The target is a 2-hydroxyacyl-CoA dehydratase from Gammaproteobacteria, possibly a single domain of it. The site combines helical surfaces, where small and hydrophobic residues lie among charged ones, with a glycine-rich loop.

Target sequence: MRFHQVKELVTWAADFHRQLADQYQRLADQASNERQKMALAYLAQRETKQGQELASYLAENGDHAAVLETWFDDPADFPHAPVVGRLPEGLDGGEVQDVLATALATHRTLQDLYEHRAERAGAAHEEEFFTSLAAEHRAEVRRIVRDLQRLEAY

Starting binder, a nanobody (VHH): QVQLVETGGGLVQPGGSLRLSCTASGFTGSVKIMYWVRQAPGKGLEWLSEISQSGSYKSYADSVKGRFTISRDNAKNTLYLQMNSLQPDDTAVYFCAKLVIYLGDDITYRDYWGQGTQVTVSS

Co-folded model of the target and the binder:
């Protein structure tokens, strides 16, 4: 994947969360297992919120306007694992643990991306921005783990 | 001792098929995903497909969707990649990999890789 400016990465990430939300909702609509359906619908809601939050960073006159215009030194210097190829596909059956595993594998790619950019940042505001995104994303992943484990226990 | 061993590579003609196998041993941890990647000559790693522990969730890269099928046999601790309609562009070293997710105080991710197996598609 290639990005020239921070705003391109944020735009792509917001869209990626929206695609995940749509896919989790489609899988939830097809699921016959009630716990699996609830887990997928929960993930769809969390992905929607994350995508909306990132999209809000792109609003004009926001706190992030200067960092969004920042150019990357190397537009190809990003983790090589393809994030787009990790969208879950329709599958028969499964348990909440499988839903959790798939979600964690997908979110790991975003976590790695934000952490990589924080380490490679050329300016303090860029480093602070990606460090904050990484921390917020890690907190969201911990929330997902906690909530899905509670669902599995019932 | 953690180990991943790939087999099944080789030389095939365009349009041919191969089945790769990967045997896993020594793994512990809370949550596990297995996947395949490849590296064509002079290129970076390309993620191809992944499968959840139970086998219920699978995903594929667009470049291989419809031609490659991932599966697993948990009784044998073995991961498979059925590759059909192979073309010269599929020539690469193919790696089996396992992601182990540890759900401790922090959530941590660790990848384990096999040695790779060569697939060559040439007439």
């Amino acid at each position: 994947m290639r990005f020239h400016q921070v705003k391109e990465l944020v735009t792509w990430a917001a869209d990626f969360h929206r695609q995940l939300a749509d896919q989790y909702q489609r899988l939830a609509d097809q699921a016959s297992n009630e716990r699996q359906k609830m887990a997928l619908a929960y993930l769809a809601q969390r992905e929607t919120k994350q995508g909306q939050e990132l999209a809000s960073y792109l609003a004009e006159n926001g706190d992030h306007a200067a960092v969004l215009e920042t150019w990357f030194d190397d537009p190809a210097d990003f983790p090589h694992a393809p994030v787009v190829g990790r969208l879950p596909e329709g599958l028969d059956g499964g348990e909440v643990q499988d839903v959790l595993a798939t979600a964690l594998a997908t979110h790991r790619t975003l976590q790695d991306l934000y952490e990589h950019r924080a380490e490679r940042a050329g300016a303090a505001h860029e480093e602070e921005f990606f460090t904050s995104l990484a921390a917020e994303h890690r907190a969201e992943v911990r929330r997902i783990v906690r909530d899905l484990q509670r669902l599995e226990a019932y | 001792q953690v180990q991943l061993v790939e087999t099944g590579g080789g030389l095939v003609q365009p349009g041919g098929s191969l089945r790769l196998s990967c045997t896993a041993s020594g793994f512990t941890g809370s949550v596990k995903i297995m996947y395949w990647v490849r590296q064509a000559p002079g290129k970076g790693l390309e993620w191809l497909s992944e499968i959840s522990q139970s086998g219920s969730y699978k995903s594929y890269a667009d470049s291989v969707k419809g031609r490659f099928t991932i599966s697993r046999d948990n009784a044998k601790n073995t991961l498979y990649l059925q590759m059909n309609s192979l073309q010269p562009d599929d020539t690469a070293v193919y790696f089996c990999a396992k992601l182990v997710i540890y759900l401790g105080d922090d959530i941590t991710y660790r990848d384990y890789w096999g040695q790779g197996t060569q697939v060559t598609v040439s007439s």

Numbering runs sequentially along each chain and follows no antibody scheme. All structures and effects on binding described here were computed, not measured.

## Round 1: positions 30 and 57

The binder's serine 30 was changed to aspartate and tyrosine 57 to leucine. Ser30 in CDR1 had grazed target Gln97, while Tyr57 in CDR2 had hydrogen-bonded to target Gln36 and rested against Leu91, Asp98 and Val99.

The pair was predicted to be advantageous and was kept. Asp30 made a backbone hydrogen bond to Gln97, and Leu57 retained the packing without the Gln36 bond. Either change could have supplied the gain.

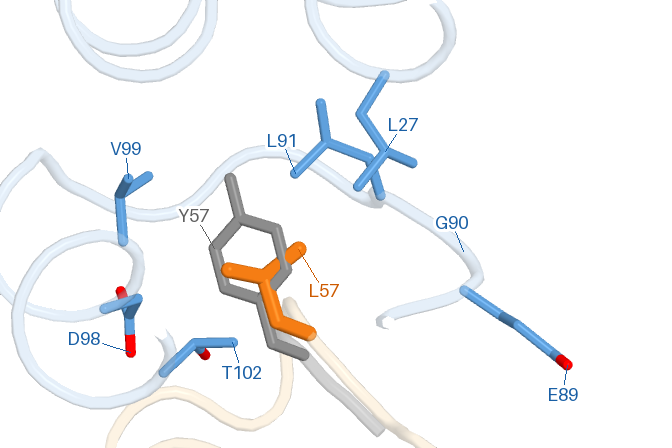
Tyrosine 57 (gray, old) to leucine (orange, new), with target residues including Leu91, Asp98 and Val99 in blue. Each close-up shows one of several predicted models, with close polar atoms joined by dashes; some don't hold up in repeat predictions, and the text doesn't count them.

## Round 2: positions 56 and 107

This round changed serine 56 to tyrosine and isoleucine 107 to threonine. Ser56 had hydrogen-bonded to the backbone of target Gly93, and Ile107 in CDR3 had covered target Val141, Arg142 and Val145.

Together they were predicted to be damaging. Tyr56 lay against target Gly93 and Gly94 without the bond, and Thr107 hardly reached the valines, probably leaving that hydrophobic patch poorly covered.

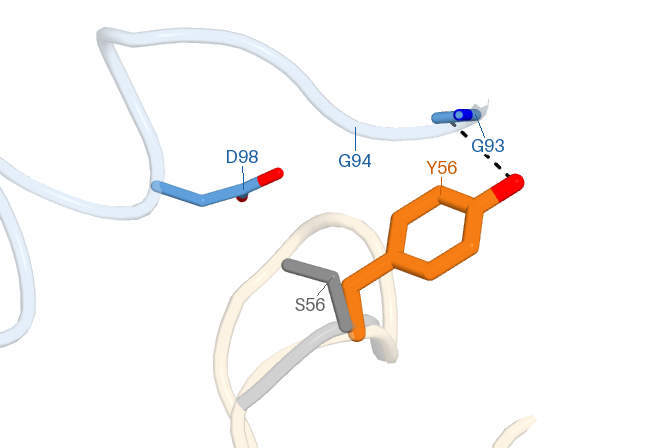
Serine 56 to tyrosine near target Gly93 and Gly94, with the old binder laid onto the new pose.

## Round 3: position 52

In CDR2, serine 52, a hydrogen-bond partner of target Asp98, was changed to lysine.

The change was predicted to be damaging. Lys52 touched target Asp98, Ala101 and Thr102 but formed no salt bridge, and binder Asp30 lost its bond to target Gln97. A short hydroxyl apparently suited this spot better than a long, positive side chain.

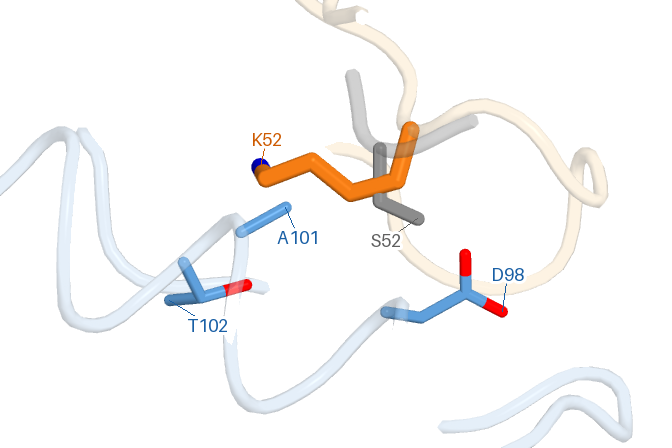
Serine 52 to lysine beside target Asp98, Ala101 and Thr102.

## Round 4: positions 31, 99 and 102

The changes were valine 31 to leucine, leucine 99 to aspartate and tyrosine 102 to asparagine. Val31 had touched target Ala101, and Leu99 in CDR3 target Ala105. Tyr102 had no consistent partner.

The set was predicted to be severely damaging, and no reliable complex emerged. Placing a charge against Ala105 may have been costly, though no change was isolated.

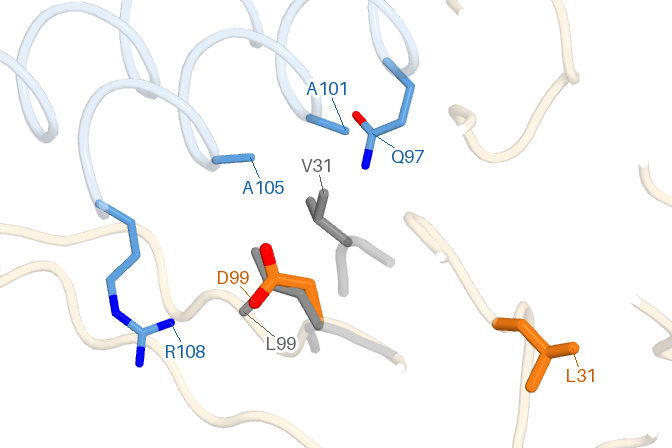
Leucine 99 to aspartate and valine 31 to leucine, laid onto the earlier pose near target Ala101 and Ala105.

## Round 5: position 32

Lysine 32 in CDR1, which had no lasting contact with the target, was changed to asparagine.

Predicted to be advantageous, this became part of the best design so far. Asn32 only brushed target Ala101, but binder Ser56 gained contacts with target Gln36 and Gly93, and binder Leu57 with target Thr102. The benefit may therefore have been indirect.

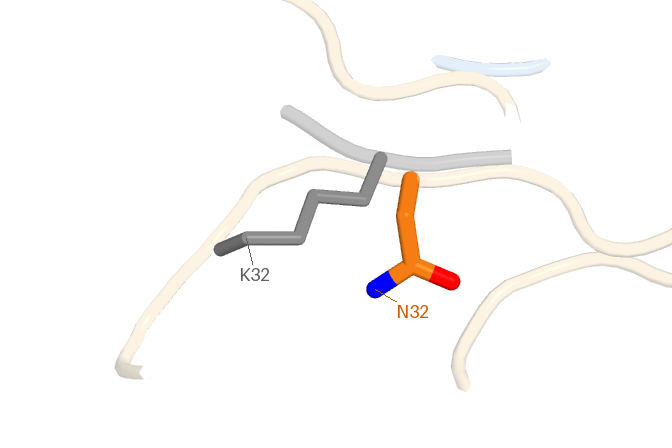
Lysine 32 to asparagine, with no target residue close enough to draw.

## Round 6: positions 56, 99 and 109

Serine 56 was changed to threonine, leucine 99 to arginine and tyrosine 109 to valine. On the target, Ser56 had bonded to Gln36 and Gly93, Leu99 had touched Ala105 and Arg108, and Tyr109 had lain against Leu104 and Arg108.

The combination was predicted to be highly damaging, and the binder could not be placed with confidence. Repulsion from Arg108 and loss of aromatic packing were both plausible causes.

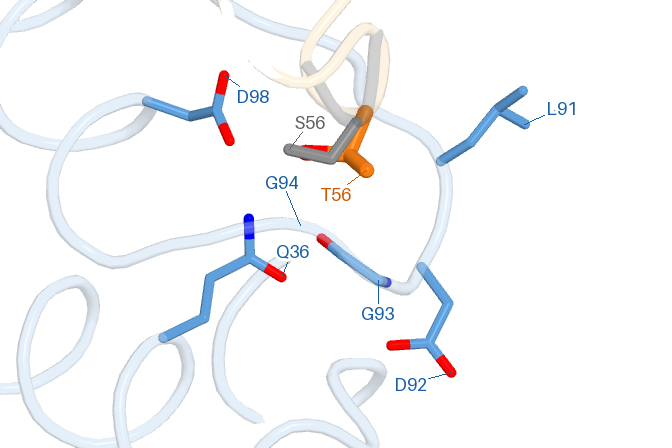
Serine 56 to threonine, laid onto the earlier pose near target Gln36, Gly93 and Asp98.

## Round 7: positions 57, 109 and 111

This variant changed leucine 57 to tyrosine, tyrosine 109 to glutamine and aspartate 111 to glutamine. Leu57 had contacted target Asp98, Val99 and Thr102. Tyr109 had covered target Leu104 and Arg108, and Asp111 had salt-bridged that arginine.

The result was predicted to be severely damaging, with no dependable binding pose. Since the starting design had accommodated Tyr57, suspicion fell mainly on removing two partners of Arg108.

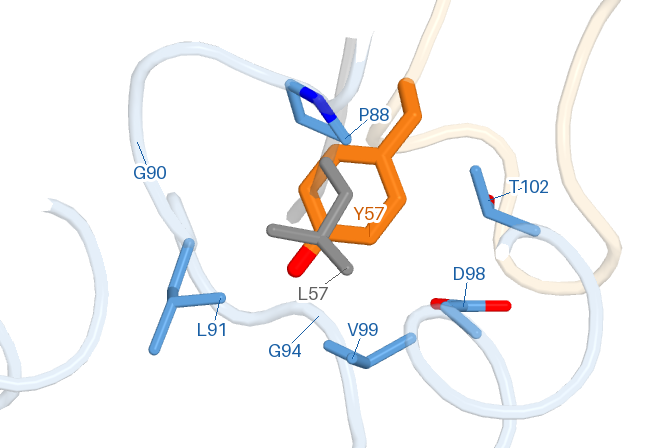
Leucine 57 to tyrosine near target Leu91, Asp98, Val99 and Thr102.

## Round 8: positions 99 and 101

Within CDR3, leucine 99 was changed to arginine and isoleucine 101 to tyrosine. Leu99 had met target Ala105 and Arg108, and Ile101 target Ala101 and Leu104.

These changes were predicted to be strongly damaging. Tyr101 reached Leu104 and bonded to the Ala105 backbone, but Arg99 found no stable partner and binder Asp111 lost its bridge to Arg108. The larger residues probably disturbed the loop's fit against the helix.

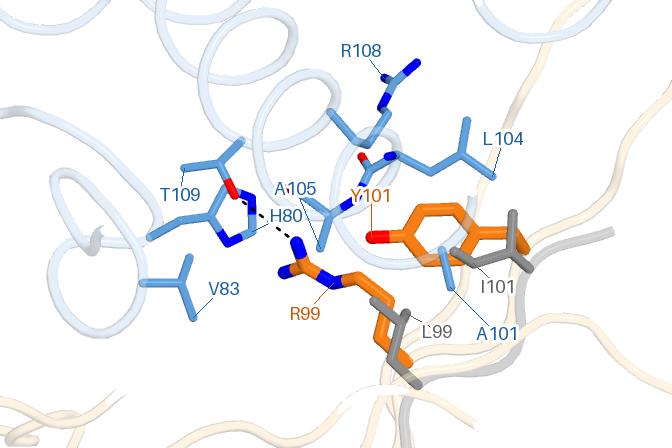
Isoleucine 101 to tyrosine and leucine 99 to arginine near target Leu104, Ala105 and Arg108.

## Round 9: position 54

Serine 54 in CDR2 was changed to asparagine. It had held target Asp98 through both backbone and side-chain hydrogen bonds.

The swap was predicted to be tolerated, with essentially no effect, and was not kept. Asn54 preserved the backbone bond and leaned on Asp98, suggesting that the hydroxyl was dispensable.

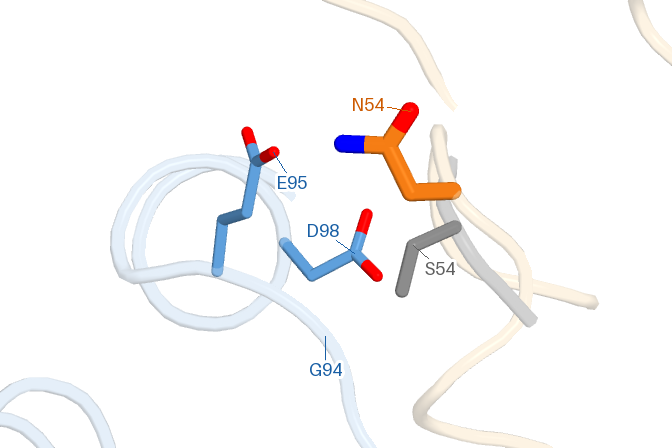
Serine 54 to asparagine beside target Gly94, Glu95 and Asp98.

## Round 10: position 99

The only change was leucine 99 to tyrosine, at a position resting on target Ala105 and Arg108.

Tyrosine was predicted to be damaging. It kept only the Ala105 contact, and binder Ser56, Leu57 and Lys65 each lost some packing. The ring may have been too bulky to let the binder settle as before.

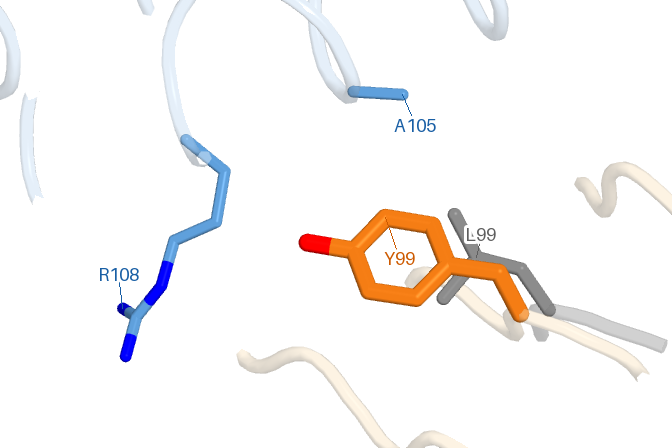
Leucine 99 to tyrosine beside target Ala105 and Arg108.

## Round 11: positions 53, 57 and 99

Glutamine 53 was changed to asparagine, leucine 57 to isoleucine and leucine 99 to aspartate. On the target, Gln53 had made a backbone bond to Asp98, Leu57 had touched Asp98, Val99 and Thr102, and Leu99 had met Ala105 and Arg108.

The trio was predicted to be severely damaging, even though Asp99 salt-bridged Arg108. Asn53 and Ile57 kept the old contacts, while binder Ser56 lost its bond to target Gln36. The new charge pair probably could not replace leucine's hydrophobic packing.

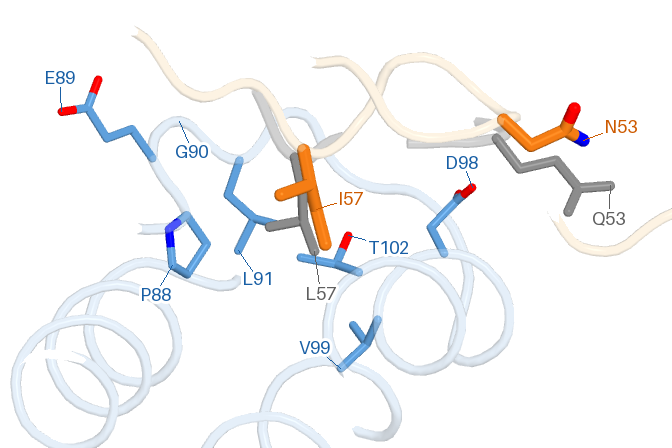
Leucine 57 to isoleucine and glutamine 53 to asparagine near target Leu91, Asp98 and Val99.

## Round 12: positions 56, 58 and 59

CDR2 received serine 56 to leucine, lysine 58 to tyrosine and serine 59 to leucine. Ser56 had bonded to target Gln36 and Gly93, Lys58 had paired backbones with target Glu89 and Gly90, and Ser59 had touched target Arg86.

This set was predicted to be damaging. On the target, Leu56 met Asp92 and Gly93, Tyr58 met Pro88 and Leu59 met Gly85. That packing apparently did not repay the lost hydrogen bonds.

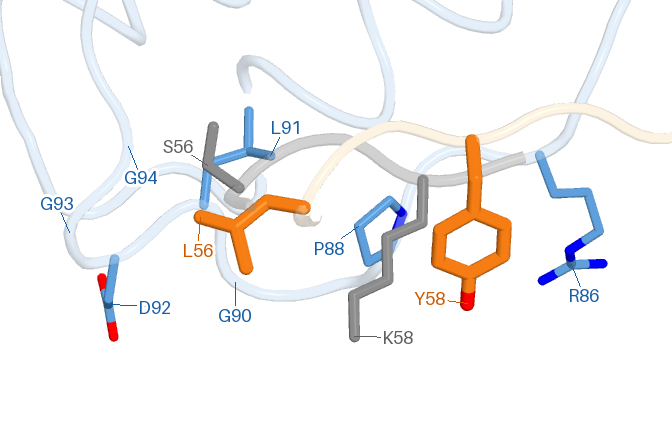
Serine 56 to leucine and lysine 58 to tyrosine near target Pro88, Asp92 and Gly93.

## Round 13: positions 57, 58 and 99

Leucine 57 was changed to serine, lysine 58 to glutamine and leucine 99 to phenylalanine. Both leucines had lain along the target helix spanning Asp98 to Arg108, and Lys58 had made backbone bonds to target Glu89 and Gly90.

The variant was predicted to be highly damaging and gave no trustworthy complex. Shrinking one hydrophobic contact while enlarging the other may have spoiled the fit.

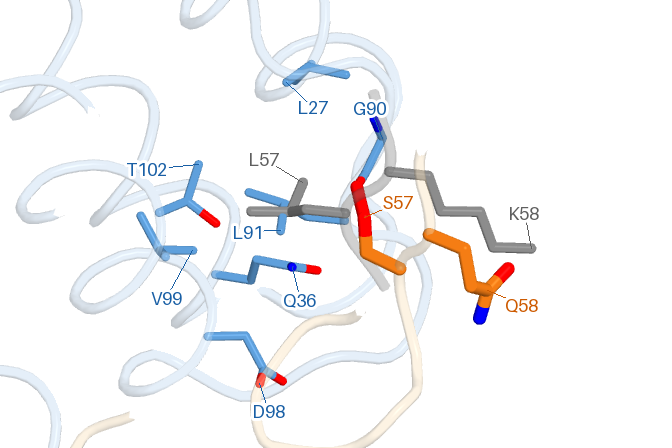
Leucine 57 to serine and lysine 58 to glutamine near target Gly90, Val99 and Thr102.

## Round 14: position 59

Serine 59, which had sat against target Arg86, was changed to methionine.

Methionine was predicted to be tolerated but neutral, and was not adopted. It added contacts with target Leu87, Pro88 and Thr102, perhaps offset by the loss of binder Ser56's bond to target Gln36.

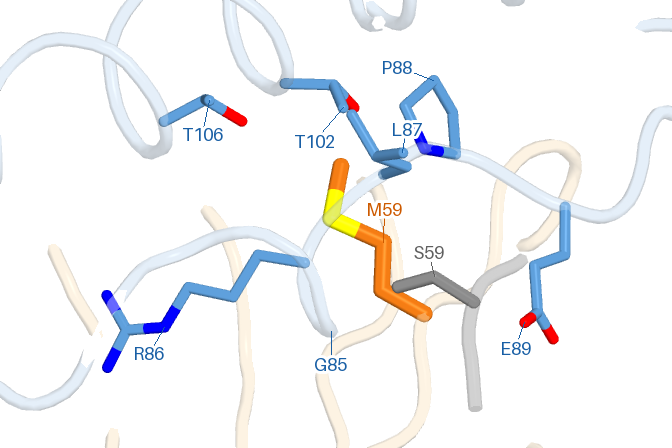
Serine 59 to methionine near target Arg86, Leu87, Pro88 and Thr102.

## Round 15: position 52

Changing serine 52 to phenylalanine replaced a side chain that had hydrogen-bonded to target Asp98.

The replacement was predicted to be damaging. Phe52 spread over target Pro88, Asp98, Ala101 and Thr102, but that bond vanished, as did one each from binder Gln53 and Ser56. As with lysine, bulk seemed a poor substitute for the hydroxyl.

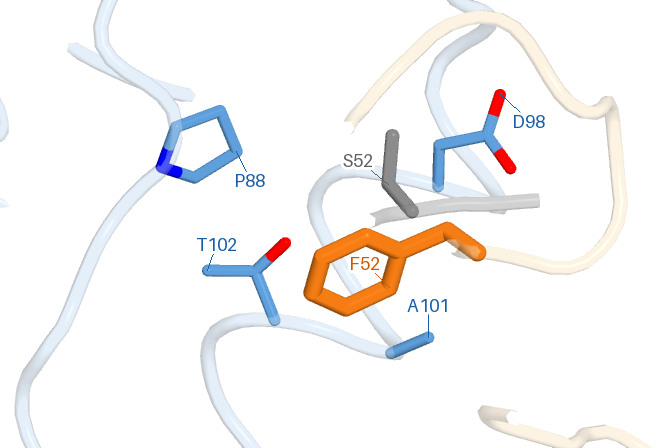
Serine 52 to phenylalanine among target Pro88, Asp98, Ala101 and Thr102.

## Round 16: positions 59 and 106

Serine 59 was changed to tyrosine and aspartate 106 to glutamine. In the best design so far, Ser59 touched target Arg86, and Asp106 in CDR3 had no persistent contact.

The pair was predicted to be damaging. Tyr59 shifted to target Leu87, Pro88 and Thr102, Gln106 stayed unengaged, and binder Ser56 lost its packing against target Gly93. These contacts did not clearly explain the decline.

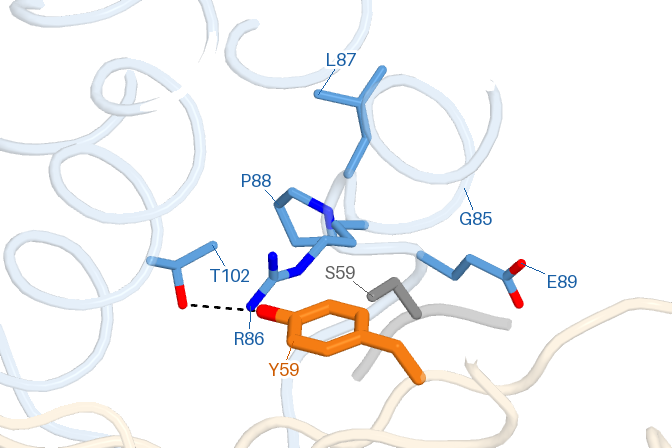
Serine 59 to tyrosine near target Arg86, Leu87, Pro88 and Thr102.

## Round 17: positions 31, 54 and 105

The changes were valine 31 to leucine, serine 54 to glutamate and aspartate 105 to tryptophan. Val31 had touched target Ala101, Ser54 had bonded to target Asp98, and Asp105 had lacked a regular partner.

The combination was predicted to be advantageous and was carried forward. Leu31 reached target Gln97, Leu100 and Ala101, while Trp105 skimmed target Arg142, which regained a salt bridge with binder Asp106. Glu54 brought a like charge near Asp98 but kept its backbone bond, and binder Gly55 and Ser56 added their own. These gains probably outweighed the repulsion, though no single change could be credited.

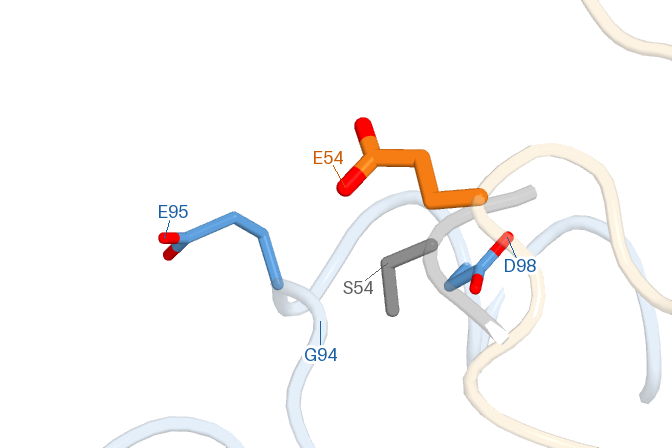
Serine 54 to glutamate beside target Gly94, Glu95 and Asp98.

## Round 18: position 105

Tryptophan 105 in CDR3, in light contact with target Arg142, was changed to glutamine.

This was predicted to be tolerated, making little difference, so tryptophan stayed. Gln105 touched Arg142 just as lightly, suggesting that the ring contributed little.

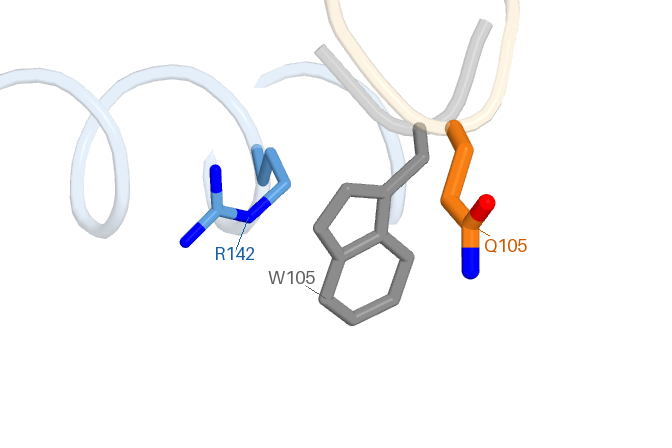
Tryptophan 105 to glutamine beside target Arg142.

## The resulting design

The best design overall came from round 17: QVQLVETGGGLVQPGGSLRLSCTASGFTGDLNIMYWVRQAPGKGLEWLSEISQEGSLKSYADSVKGRFTISRDNAKNTLYLQMNSLQPDDTAVYFCAKLVIYLGWDITYRDYWGQGTQVTVSS

It carried Asp30, Leu31, Asn32, Glu54, Leu57 and Trp105. Together these changes were predicted to be strongly advantageous over the start, with a confidently modelled interface.

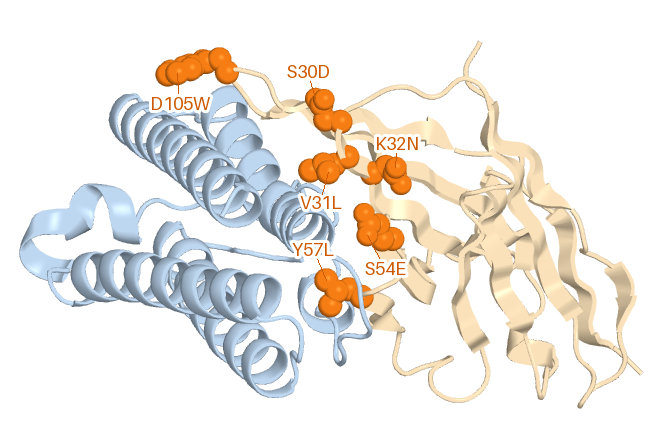
The final complex, with the target pale blue, the binder pale orange and side chains that differ from the start as orange spheres.

## What the predictions favored

The predictions favored a CDR2 that surrounded target Asp98 with hydrogen bonds, from small serines at binder positions 52 and 56 and the backbone of 53 to 56. Aliphatic side chains at binder positions 31, 33, 57, 99 and 101 covered the same target helix, while binder Leu103 and Ile107 covered the patch around target Val145.

Acidic binder residues met the target's arginines: framework Glu50 with Arg86, Asp106 with Arg142, and Asp111 with Arg108, where binder Tyr109 added aromatic packing. Binder Lys65 paired with target Glu89. Binder positions 54 and 105 allowed some variation, and 59 accepted methionine.

The predictions disfavored bulk at binder position 52 and every variant that replaced Leu99, although only tyrosine was tested there alone. Combinations that enlarged binder Ser56 or removed Ile107 or Tyr109 also fared poorly. Extra contact generally did not help when it cost CDR2 its hydrogen bonds.